# Reading the interface between a minibinder and FabZ

The surface this binder covers is a patchwork of loops rich in proline and aromatic residues, largely hydrophobic helical segments, and stretches of β-strand. It belongs to FabZ, the 3-hydroxyacyl-[acyl-carrier-protein] dehydratase of Thiobacillus denitrificans.

Target sequence: MDIEQVMQYLPHRYPFLLVDKVTELELGKRITAVKNVTINEPFFNGHFPGAPVMPGVLILEAMAQAAGILSFKTKNYSPEQIGIIYFAGIDGARFKKPVKPGDQLVLKAEIVREVRGIWKYTGRAEVDGALVAEAELMATLRDKP

Starting sequence of the 87-residue minibinder: SKHYLYQIFGYLLELFATDDPKEIDRILAKMFATMDKYLDAAIAEGEDKEEIVVNSITLLLAASVFAKSPESKKQHQDFRDKVDRNS

The predicted pose of the binder on its target:
Amino acid sequence: MDIEQVMQYLPHRYPFLLVDKVTELELGKRITAVKNVTINEPFFNGHFPGAPVMPGVLILEAMAQAAGILSFKTKNYSPEQIGIIYFAGIDGARFKKPVKPGDQLVLKAEIVREVRGIWKYTGRAEVDGALVAEAELMATLRDKP
Amino acid sequence: SKHYLYQIFGYLLELFATDDPKEIDRILAKMFATMDKYLDAAIAEGEDKEEIVVNSITLLLAASVFAKSPESKKQHQDFRDKVDRNS
């Protein structure tokens, strides 16, 4: 999925759209997506006194956006049916390495289960094959307002 | 209204720079106040409702990582309730 297709499945826009493309997708199971981290990211504006580092919470948000695409695709939603992901919780968040400008963030999400509209995922983020962040994500999908 | 989002990114960076619970709560209070201003400004400017809700949910997720005290949890819930009333 290229950026134009990603934008059909995610309502997020600048400065909060954090998925550039989807590289792998197995319906009902897993997704791999990419975020290229650049020096021009809005979250670096005026707040890097020597070495800019991507805030860990935005890495979690990026994983959550990838998980949302997986769920919308797994449910076979049309673009008109795409809603909003409401995250109900994050558990076991771990930040292993800093993410810096020039890094390509590889976002991986796997469906653990869906029960009564509550989705649970494992999420991982990698740079150059090394784990930089992981968490368990819980979410609900809601219709467009 | 995007000016407030950039201020909020600044607070997120400050939150990652400290582990002092008192400083975390002080920064969170400023962050939630700015989130409230963002929501009011975005509504008043007639921004797209879906975009307002999505941005507000992203801000709630970000704040939840740090909002551990009873006071900060109440601030979090109050903002969530305000978003729900305006969606």
């Amino acid at each position: 999925m290229d950026i134009e297709q990603v934008m059909q499945y995610l309502p997020h826009r600048y400065p909060f759209l954090l998925v550039d493309k989807v590289t792998e997708l197995e319906l009902g199971k897993r997704i791999t997506a990419v975020k290229n981290v650049t020096i021009n990211e809005p979250f670096f504006n005026g707040h890097f006194p020597g070495a800019p580092v991507m805030p860990g919470v935005l890495i979690l948000e990026a994983m959550a956006q990838a998980a949302g695409i997986l769920s919308f695709k797994t449910k076979n939603y049309s673009p008109e049916q795409i809603g909003i992901i409401y995250f109900a919780g994050i558990d076991g968040a771990r930040f292993k390495k800093p993410v810096k400008p020039g890094d390509q963030l590889v976002l991986k999400a796997e469906i653990v289960r869906e029960v009564r509209g509550i989705w649970k995922y494992t999420g991982r983020a990698e740079v150059d094959g090394a784990l930089v962040a992981e968490a368990e994500l819980m979410a609900t999908l809601r219709d467009k307002p | 209204s995007k000016h407030y989002l950039y201020q909020i990114f600044g607070y997120l960076l400050e939150l990652f720079a400290t582990d002092d619970p008192k400083e975390i709560d002080r920064i969170l209070a400023k962050m939630f106040a700015t989130m409230d201003k963002y929501l009011d400004a975005a509504i008043a400017e007639g921004e797209d409702k879906e975009e307002i809700v999505v941005n507000s949910i992203t801000l709630l997720l970000a704040a939840s990582v740090f909002a551990k005290s009873p006071e900060s949890k109440k601030q979090h819930q109050d903002f969530r309730d305000k978003v729900d009333r305006n969606s």

At the start, binder helix 1 lies against target residues including Pro15, Phe16, Phe43 and Val57, while helix 3 meets the target's Phe16, Glu61, Ile84 and Tyr86, among others. Each design makes one substitution in the current lead, the best binder up to that point. Every structure and outcome here is computed, so each is a plausible estimate that no measurement has confirmed.

## 1. Leu5Met

Does Leu5Met disrupt the binder's association with the target?

Yes, association is predicted to suffer, and the starting design remains the current lead. Leu5, in binder helix 1, rests against target Pro15 and Phe16. The methionine cannot be placed with confidence, so its contacts offer no explanation. Possibly a branched leucine fits these rings better than a longer, more flexible chain.

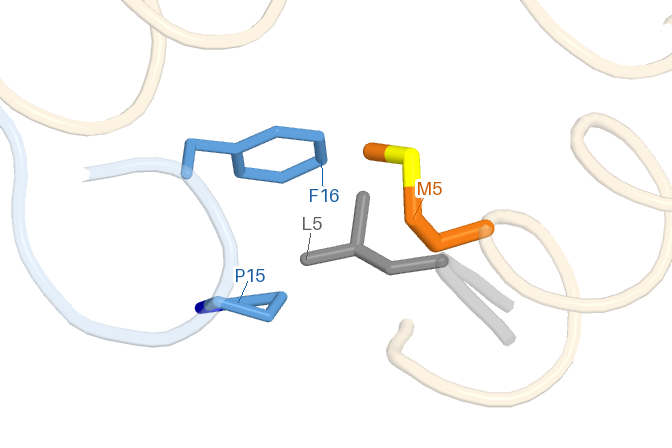
Leu5Met, with the old side chain in gray, the new one in orange, and target Pro15 and Phe16 in blue. Only one of the repeated predictions is pictured each time, with dashes for its possible hydrogen bonds; the text follows the consensus of the predictions, so the two can differ.

## 2. Leu13Lys

How should Leu13Lys rank against the current lead in binding the target?

The two are level in predicted binding, so leucine stays. In binder helix 1, Leu13 touches target His47 and Pro55, whereas lysine leans on target Phe48. The hydrocarbon part of lysine may simply trade one modest contact for another.

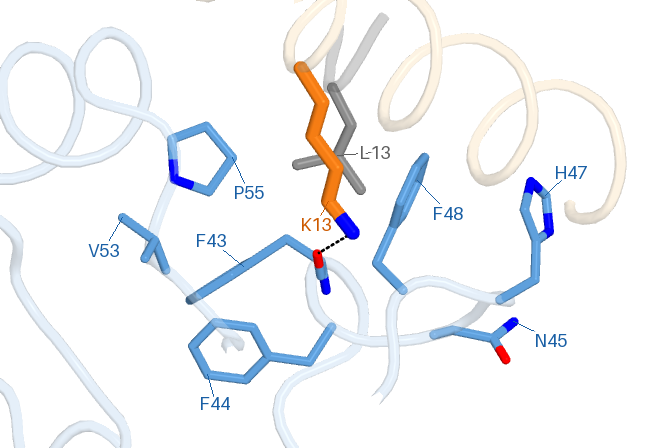
Leu13Lys among target residues including His47, Phe48 and Pro55.

## 3. Lys49Met

If we swap in Lys49Met, does the binder hold onto the target any differently?

Not really: the modelled hold is much as before, and the substitution is set aside. Lys49, in binder helix 3, only grazes target Pro145, and the methionine's placement is uncertain. There is probably little to lose at so peripheral a position.

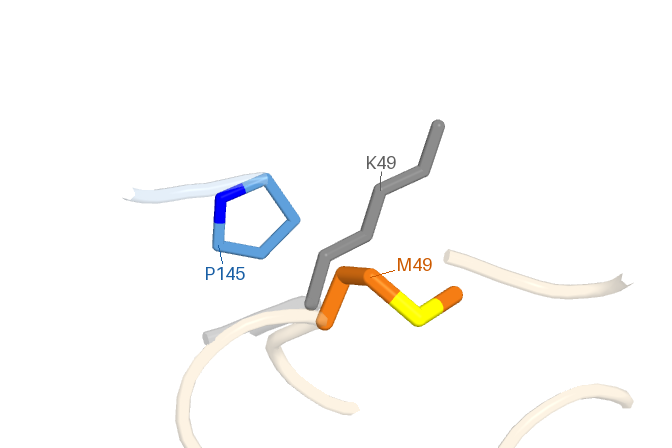
Lys49Met beside target Pro145.

## 4. Phe16Asp

Assuming the Phe16Asp design were built, would it beat the current lead at binding?

Most likely, yes, and by a large predicted margin, so it becomes the current lead. The binder's Phe16, in helix 1, lies against target Pro55, Gly56 and Val57. Aspartate instead forms a hydrogen bond to the backbone of Gly56. That glycine sits where a target loop turns into a helix, a place where free backbone NH groups often welcome a carboxylate.

Elsewhere, binder Leu12 gains contact with target Pro55 and Leu58, and binder Asp84 forms a salt bridge with target Arg142. Removing the bulky ring may therefore also let the binder settle closer.

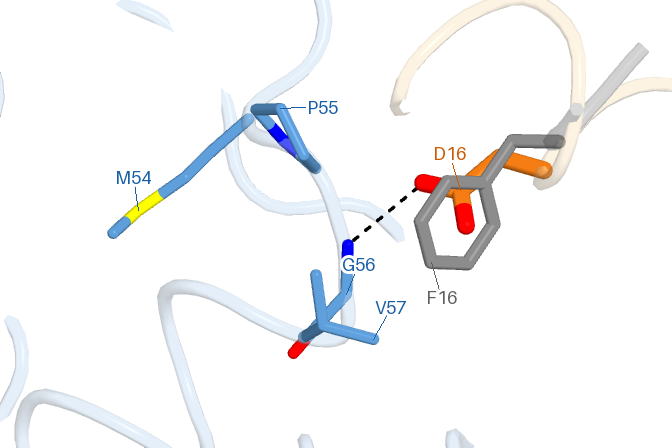
Phe16Asp with target Met54, Pro55, Gly56 and Val57.

## 5. Asn55Val

Is the Asn55Val design a stronger binder?

No, it is predicted to be weaker, and asparagine is retained. Both side chains, in binder helix 3, sit against target Phe16, so the contacts do not explain the difference. Valine's β-branched shape may be less comfortable in this helix.

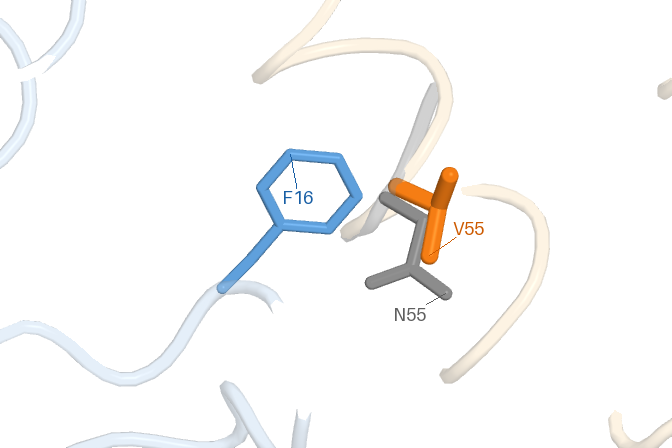
Asn55Val next to target Phe16.

## 6. Lys2Ser

Is Lys2Ser an upgrade over the current lead for binding?

No, it is computed to be a sideways move and is not kept. Lys2, early in binder helix 1, just brushes target Tyr14, and serine makes no lasting contact with the target. Giving up so faint a touch appears to cost little.

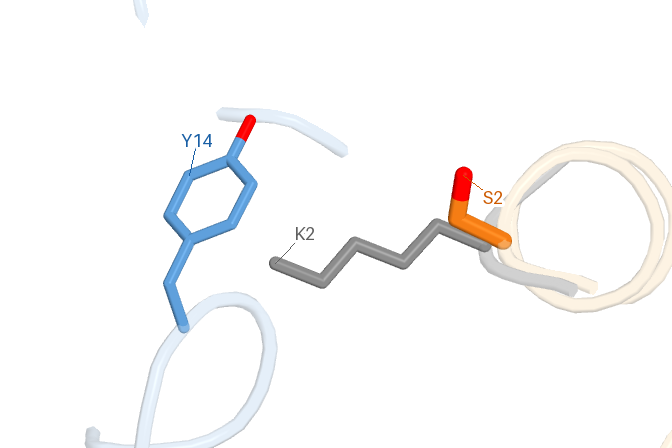
Lys2Ser near target Tyr14.

## 7. Leu61Asn

Does Leu61Asn disrupt association with the target?

No, it is predicted to promote association, and it joins Asp16 in the current lead. Leu61, in binder helix 3, presses against target Glu61, Phe87 and Ile90. Asparagine hydrogen-bonds to the backbone of target Ile85 and Phe87 while lying against Tyr86 and Phe87. An amide can both donate and accept hydrogen bonds, which probably suits the backbone of this strand.

Binder Asp16 also gains contact with target Pro55, and binder Ile57 with target Ile84. The design comes out ahead even though binder Val53 leaves Ile84 and the salt bridge to target Arg142 is lost.

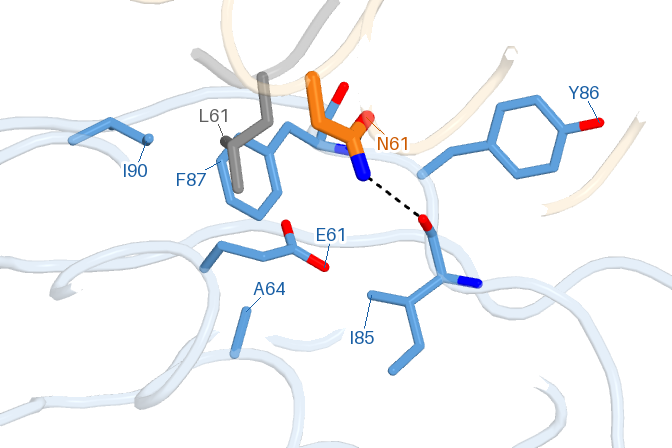
Leu61Asn with target residues including Glu61, Ile85, Tyr86, Phe87 and Ile90.

## 8. Leu13Phe

Where should Leu13Phe rank relative to the current lead?

Its predicted binding is on a par, so the current lead stands. Binder Leu13 now rests on target His47, while phenylalanine only skims His47 and Pro49. Binder Tyr6 also loses contact with target Pro42. The larger ring seems to find no snug place for its extra surface.

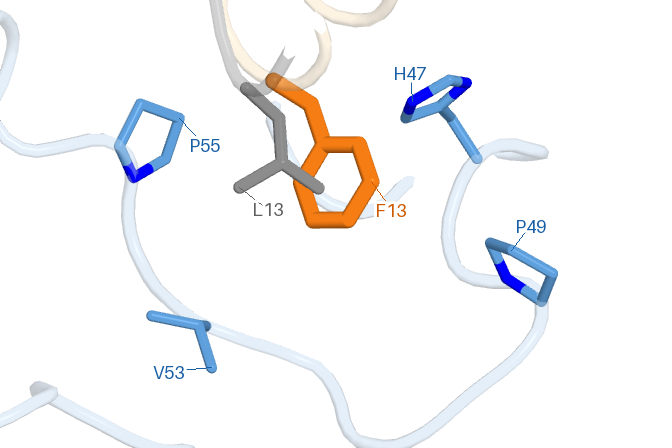
Leu13Phe with target His47, Pro49, Val53 and Pro55.

## 9. Leu5Asp

With Leu5Asp swapped in, does the binder's hold on the target change?

Yes, its predicted hold is far weaker, and leucine stays. Binder Leu5 covers target Pro15 and Phe16, but aspartate reaches only Phe16. Binder Lys2 loses target Tyr14, although binder Val53 regains target Ile84.

Placing a charge against nonpolar rings probably strips it of water without supplying a partner. Since methionine also falls short here, both leucine's shape and its hydrophobicity appear to matter.

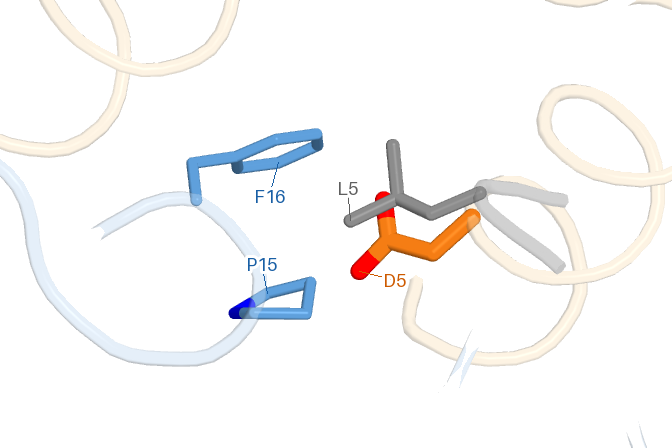
Leu5Asp beside target Pro15 and Phe16.

## 10. Lys2Glu

If the Lys2Glu design were built, would it outdo the current lead at binding?

Probably not; they are expected to be even, and lysine remains. In the current lead, binder Lys2 lies against target Tyr14. Glutamate hardly reaches that ring, while binder Val65 picks up target Phe87. The sign of the charge here seems unimportant.

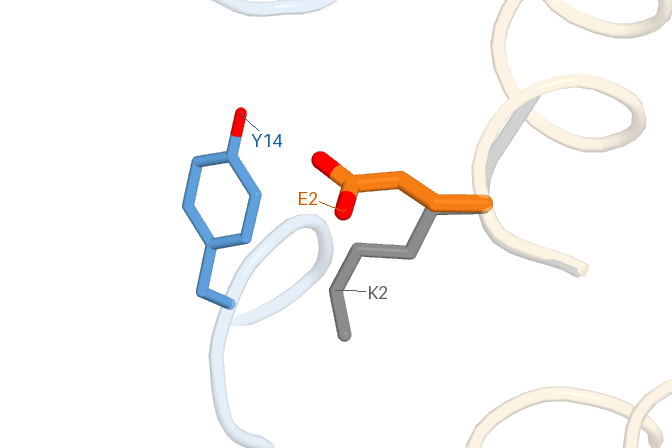
Lys2Glu near target Tyr14.

## 11. Val53Lys

Does Val53Lys make a stronger binder?

No, it is predicted to bind about as well and is not carried forward. Binder Val53, in helix 3, touches target Pro145, whereas lysine lies along target Ile84. Binder Val65 gains target Phe87, and binder Arg80 is no longer close to the like-charged target Arg142. These shifts look helpful, yet bring no clear benefit.

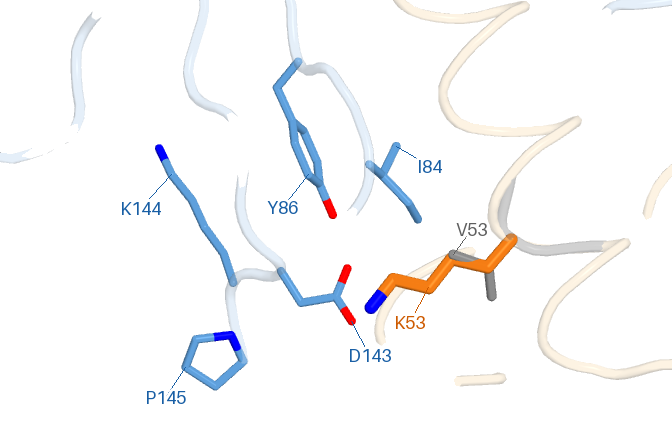
Val53Lys with target Ile84, Tyr86, Asp143, Lys144 and Pro145.

## 12. Val53Ser

For binding, is Val53Ser a step up from the current lead?

No, the prediction is a step sideways, and valine is kept. Serine gives up the binder valine's contact with target Pro145 and only grazes target Ile84. That a small polar residue does equally well suggests valine contributes little.

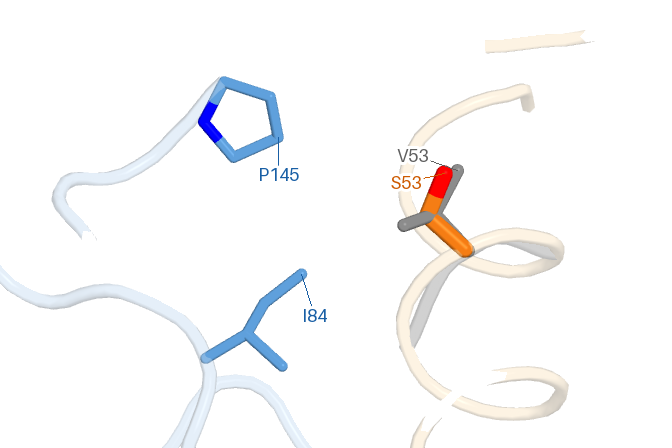
Val53Ser with target Ile84 and Pro145.

## 13. Asp78Glu

Does Asp78Glu interfere with the binder's association with the target?

No, predicted association is essentially unaffected, and the current lead is unchanged. Neither side chain at this position in binder helix 4 keeps up any contact with the target. Adding one methylene while preserving the charge presumably leaves the interface alone.

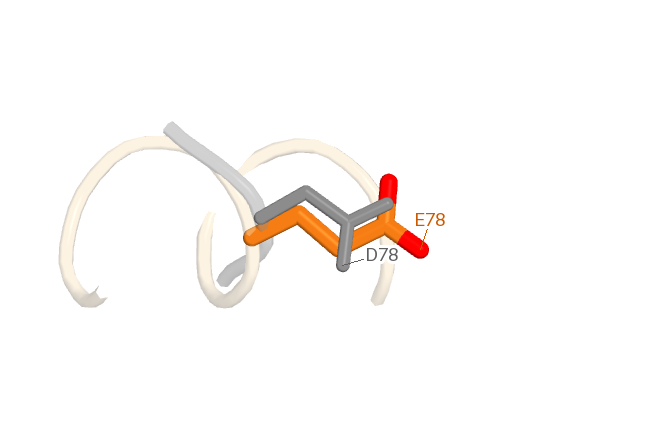
Asp78Glu, with no target residue near enough to be drawn.

## 14. Val53Trp

How should Val53Trp be ranked against the current lead?

It ranks higher in predicted binding and takes over as the current lead. Where binder Val53 touches only target Pro145, tryptophan spreads across target Ile84, Arg142, Asp143, Lys144 and Pro145. Its broad ring plausibly spans the strands and adjoining loop in a way that valine, lysine and serine cannot.

Binder Leu60 also gains target Tyr86, binder Asn61 adds a hydrogen bond to target Glu61, and binder Asp84 recovers its salt bridge with target Arg142. Binder Val54 gives up its contact with target Ile84.

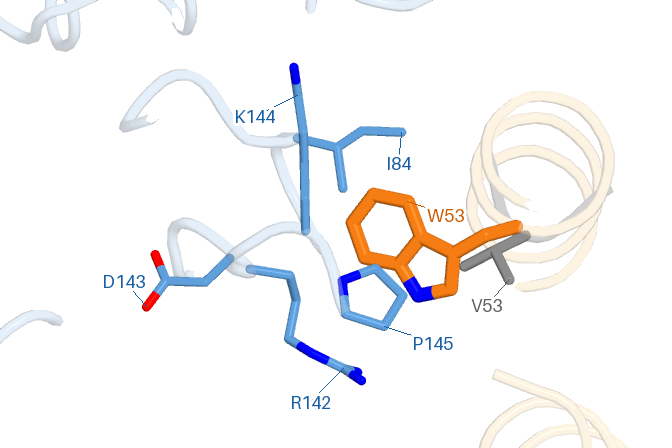
Val53Trp with target Ile84 and Arg142 through Pro145.

## 15. Leu13His

If we swap in Leu13His, does the binder grip the target any differently?

Not really; the modelled grip is about the same, so leucine remains. Histidine preserves the binder leucine's contacts with target His47 and Pro55, adds target Phe48, and hydrogen-bonds to the backbone of target Phe43. The contacts do not explain the tie, though the cost of removing a polar ring from water may offset the additions.

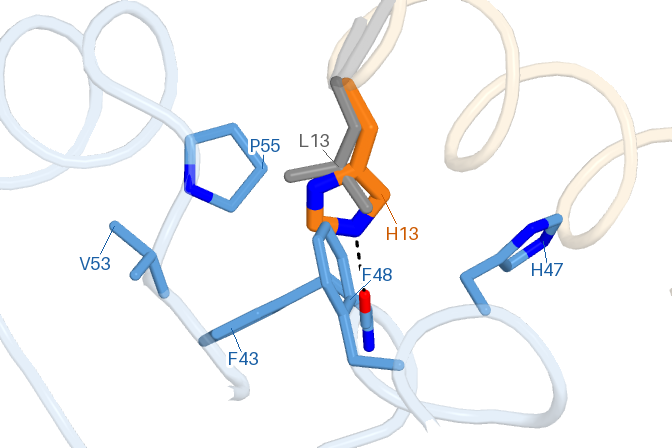
Leu13His with target Phe43, His47, Phe48, Val53 and Pro55.

## 16. Lys2Met

Would the Lys2Met design, once built, beat the current lead at binding?

Probably not, as the two are predicted to be even, and it is not adopted. Like binder Lys2, methionine rests on target Tyr14, and it also reaches target Pro15. Binder Tyr6 gains target Asn45. With serine and glutamate equally neutral, this position probably lies too near the rim to count for much.

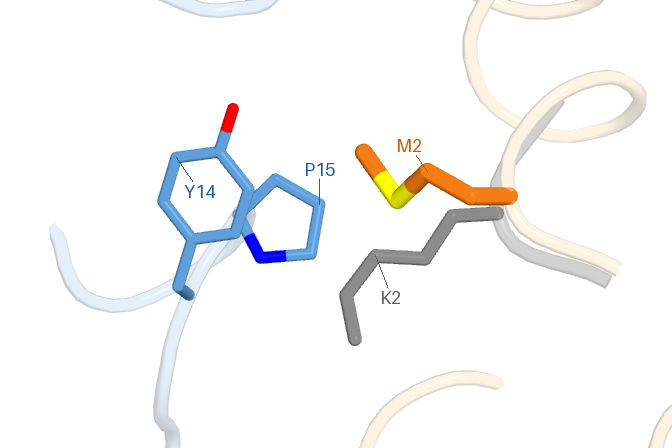
Lys2Met beside target Tyr14 and Pro15.

## 17. Glu51Gln

Is the Glu51Gln design a stronger binder than the current lead?

No, its computed binding is similar, and glutamate stays. Glu51, in binder helix 3, has no persistent target partner, while glutamine leans against target Arg13. A contact between two flexible polar side chains may be too loose to help.

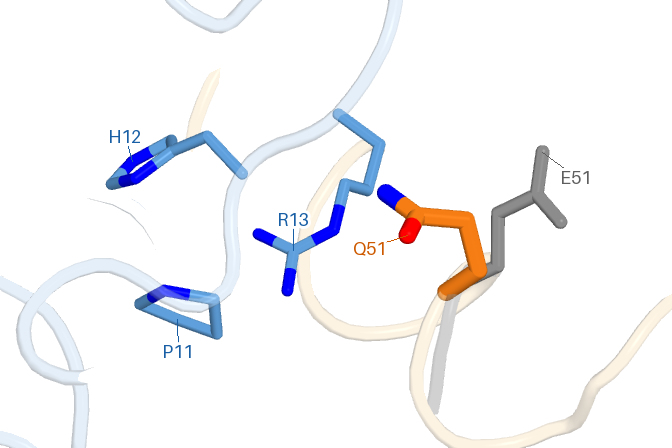
Glu51Gln with target Pro11, His12 and Arg13.

## 18. Phe9Tyr

Is Phe9Tyr an upgrade over the current lead for binding?

No, it is a predicted downgrade, so phenylalanine is retained. Phe9, in binder helix 1, nestles among target Pro15, Phe16, Pro42, Phe43 and Leu58. Tyrosine keeps these neighbors and adds a hydrogen bond to the Pro15 backbone, but binder Ala62 loses target Val57. Fitting a hydroxyl into this nonpolar pocket may cost more than the bond returns.

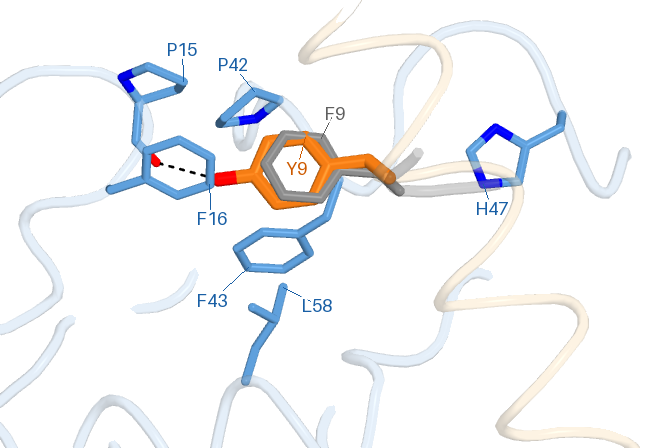
Phe9Tyr among target Pro15, Phe16, Pro42, Phe43, His47 and Leu58.

## What this target wants from a binder

The best design overall is design 14, which carries Phe16Asp, Leu61Asn and Val53Trp. It is predicted to bind far better than the start, and its interface is modelled with confidence.

Final sequence: SKHYLYQIFGYLLELDATDDPKEIDRILAKMFATMDKYLDAAIAEGEDKEEIWVNSITLLNAASVFAKSPESKKQHQDFRDKVDRNS

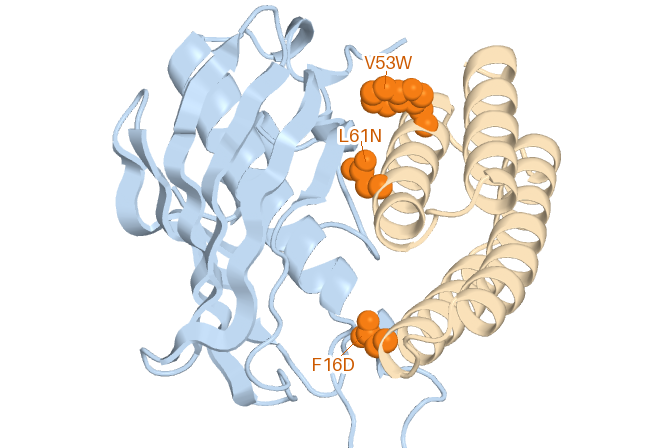
The whole final complex, with the target in pale blue, the binder in pale orange, and the side chains that differ from the start as orange spheres.

The predictions favor a nonpolar anchor on binder helix 1, with Leu5 against target Pro15 and Phe16, and Phe9 in the pocket those residues share with Pro42, Phe43 and Leu58. Where the target offers backbone groups, they favor short polar side chains: binder Asp16 at target Gly56, which brings the largest gain, and binder Asn61 at target Ile85 and Phe87. At binder position 53 they favor a broad aromatic ring, reaching from target Ile84 to Pro145.

The same predictions argue against methionine and especially aspartate at binder position 5, tyrosine at 9, and valine in place of Asn55. Binder positions 2 and 13 accept varied chemistry without benefit, and the single substitutions tried at 49, 51 and 78 make little difference. Added contacts alone are a poor guide, because what the predictions reward appears to be a side chain whose shape and polarity match the patch it faces.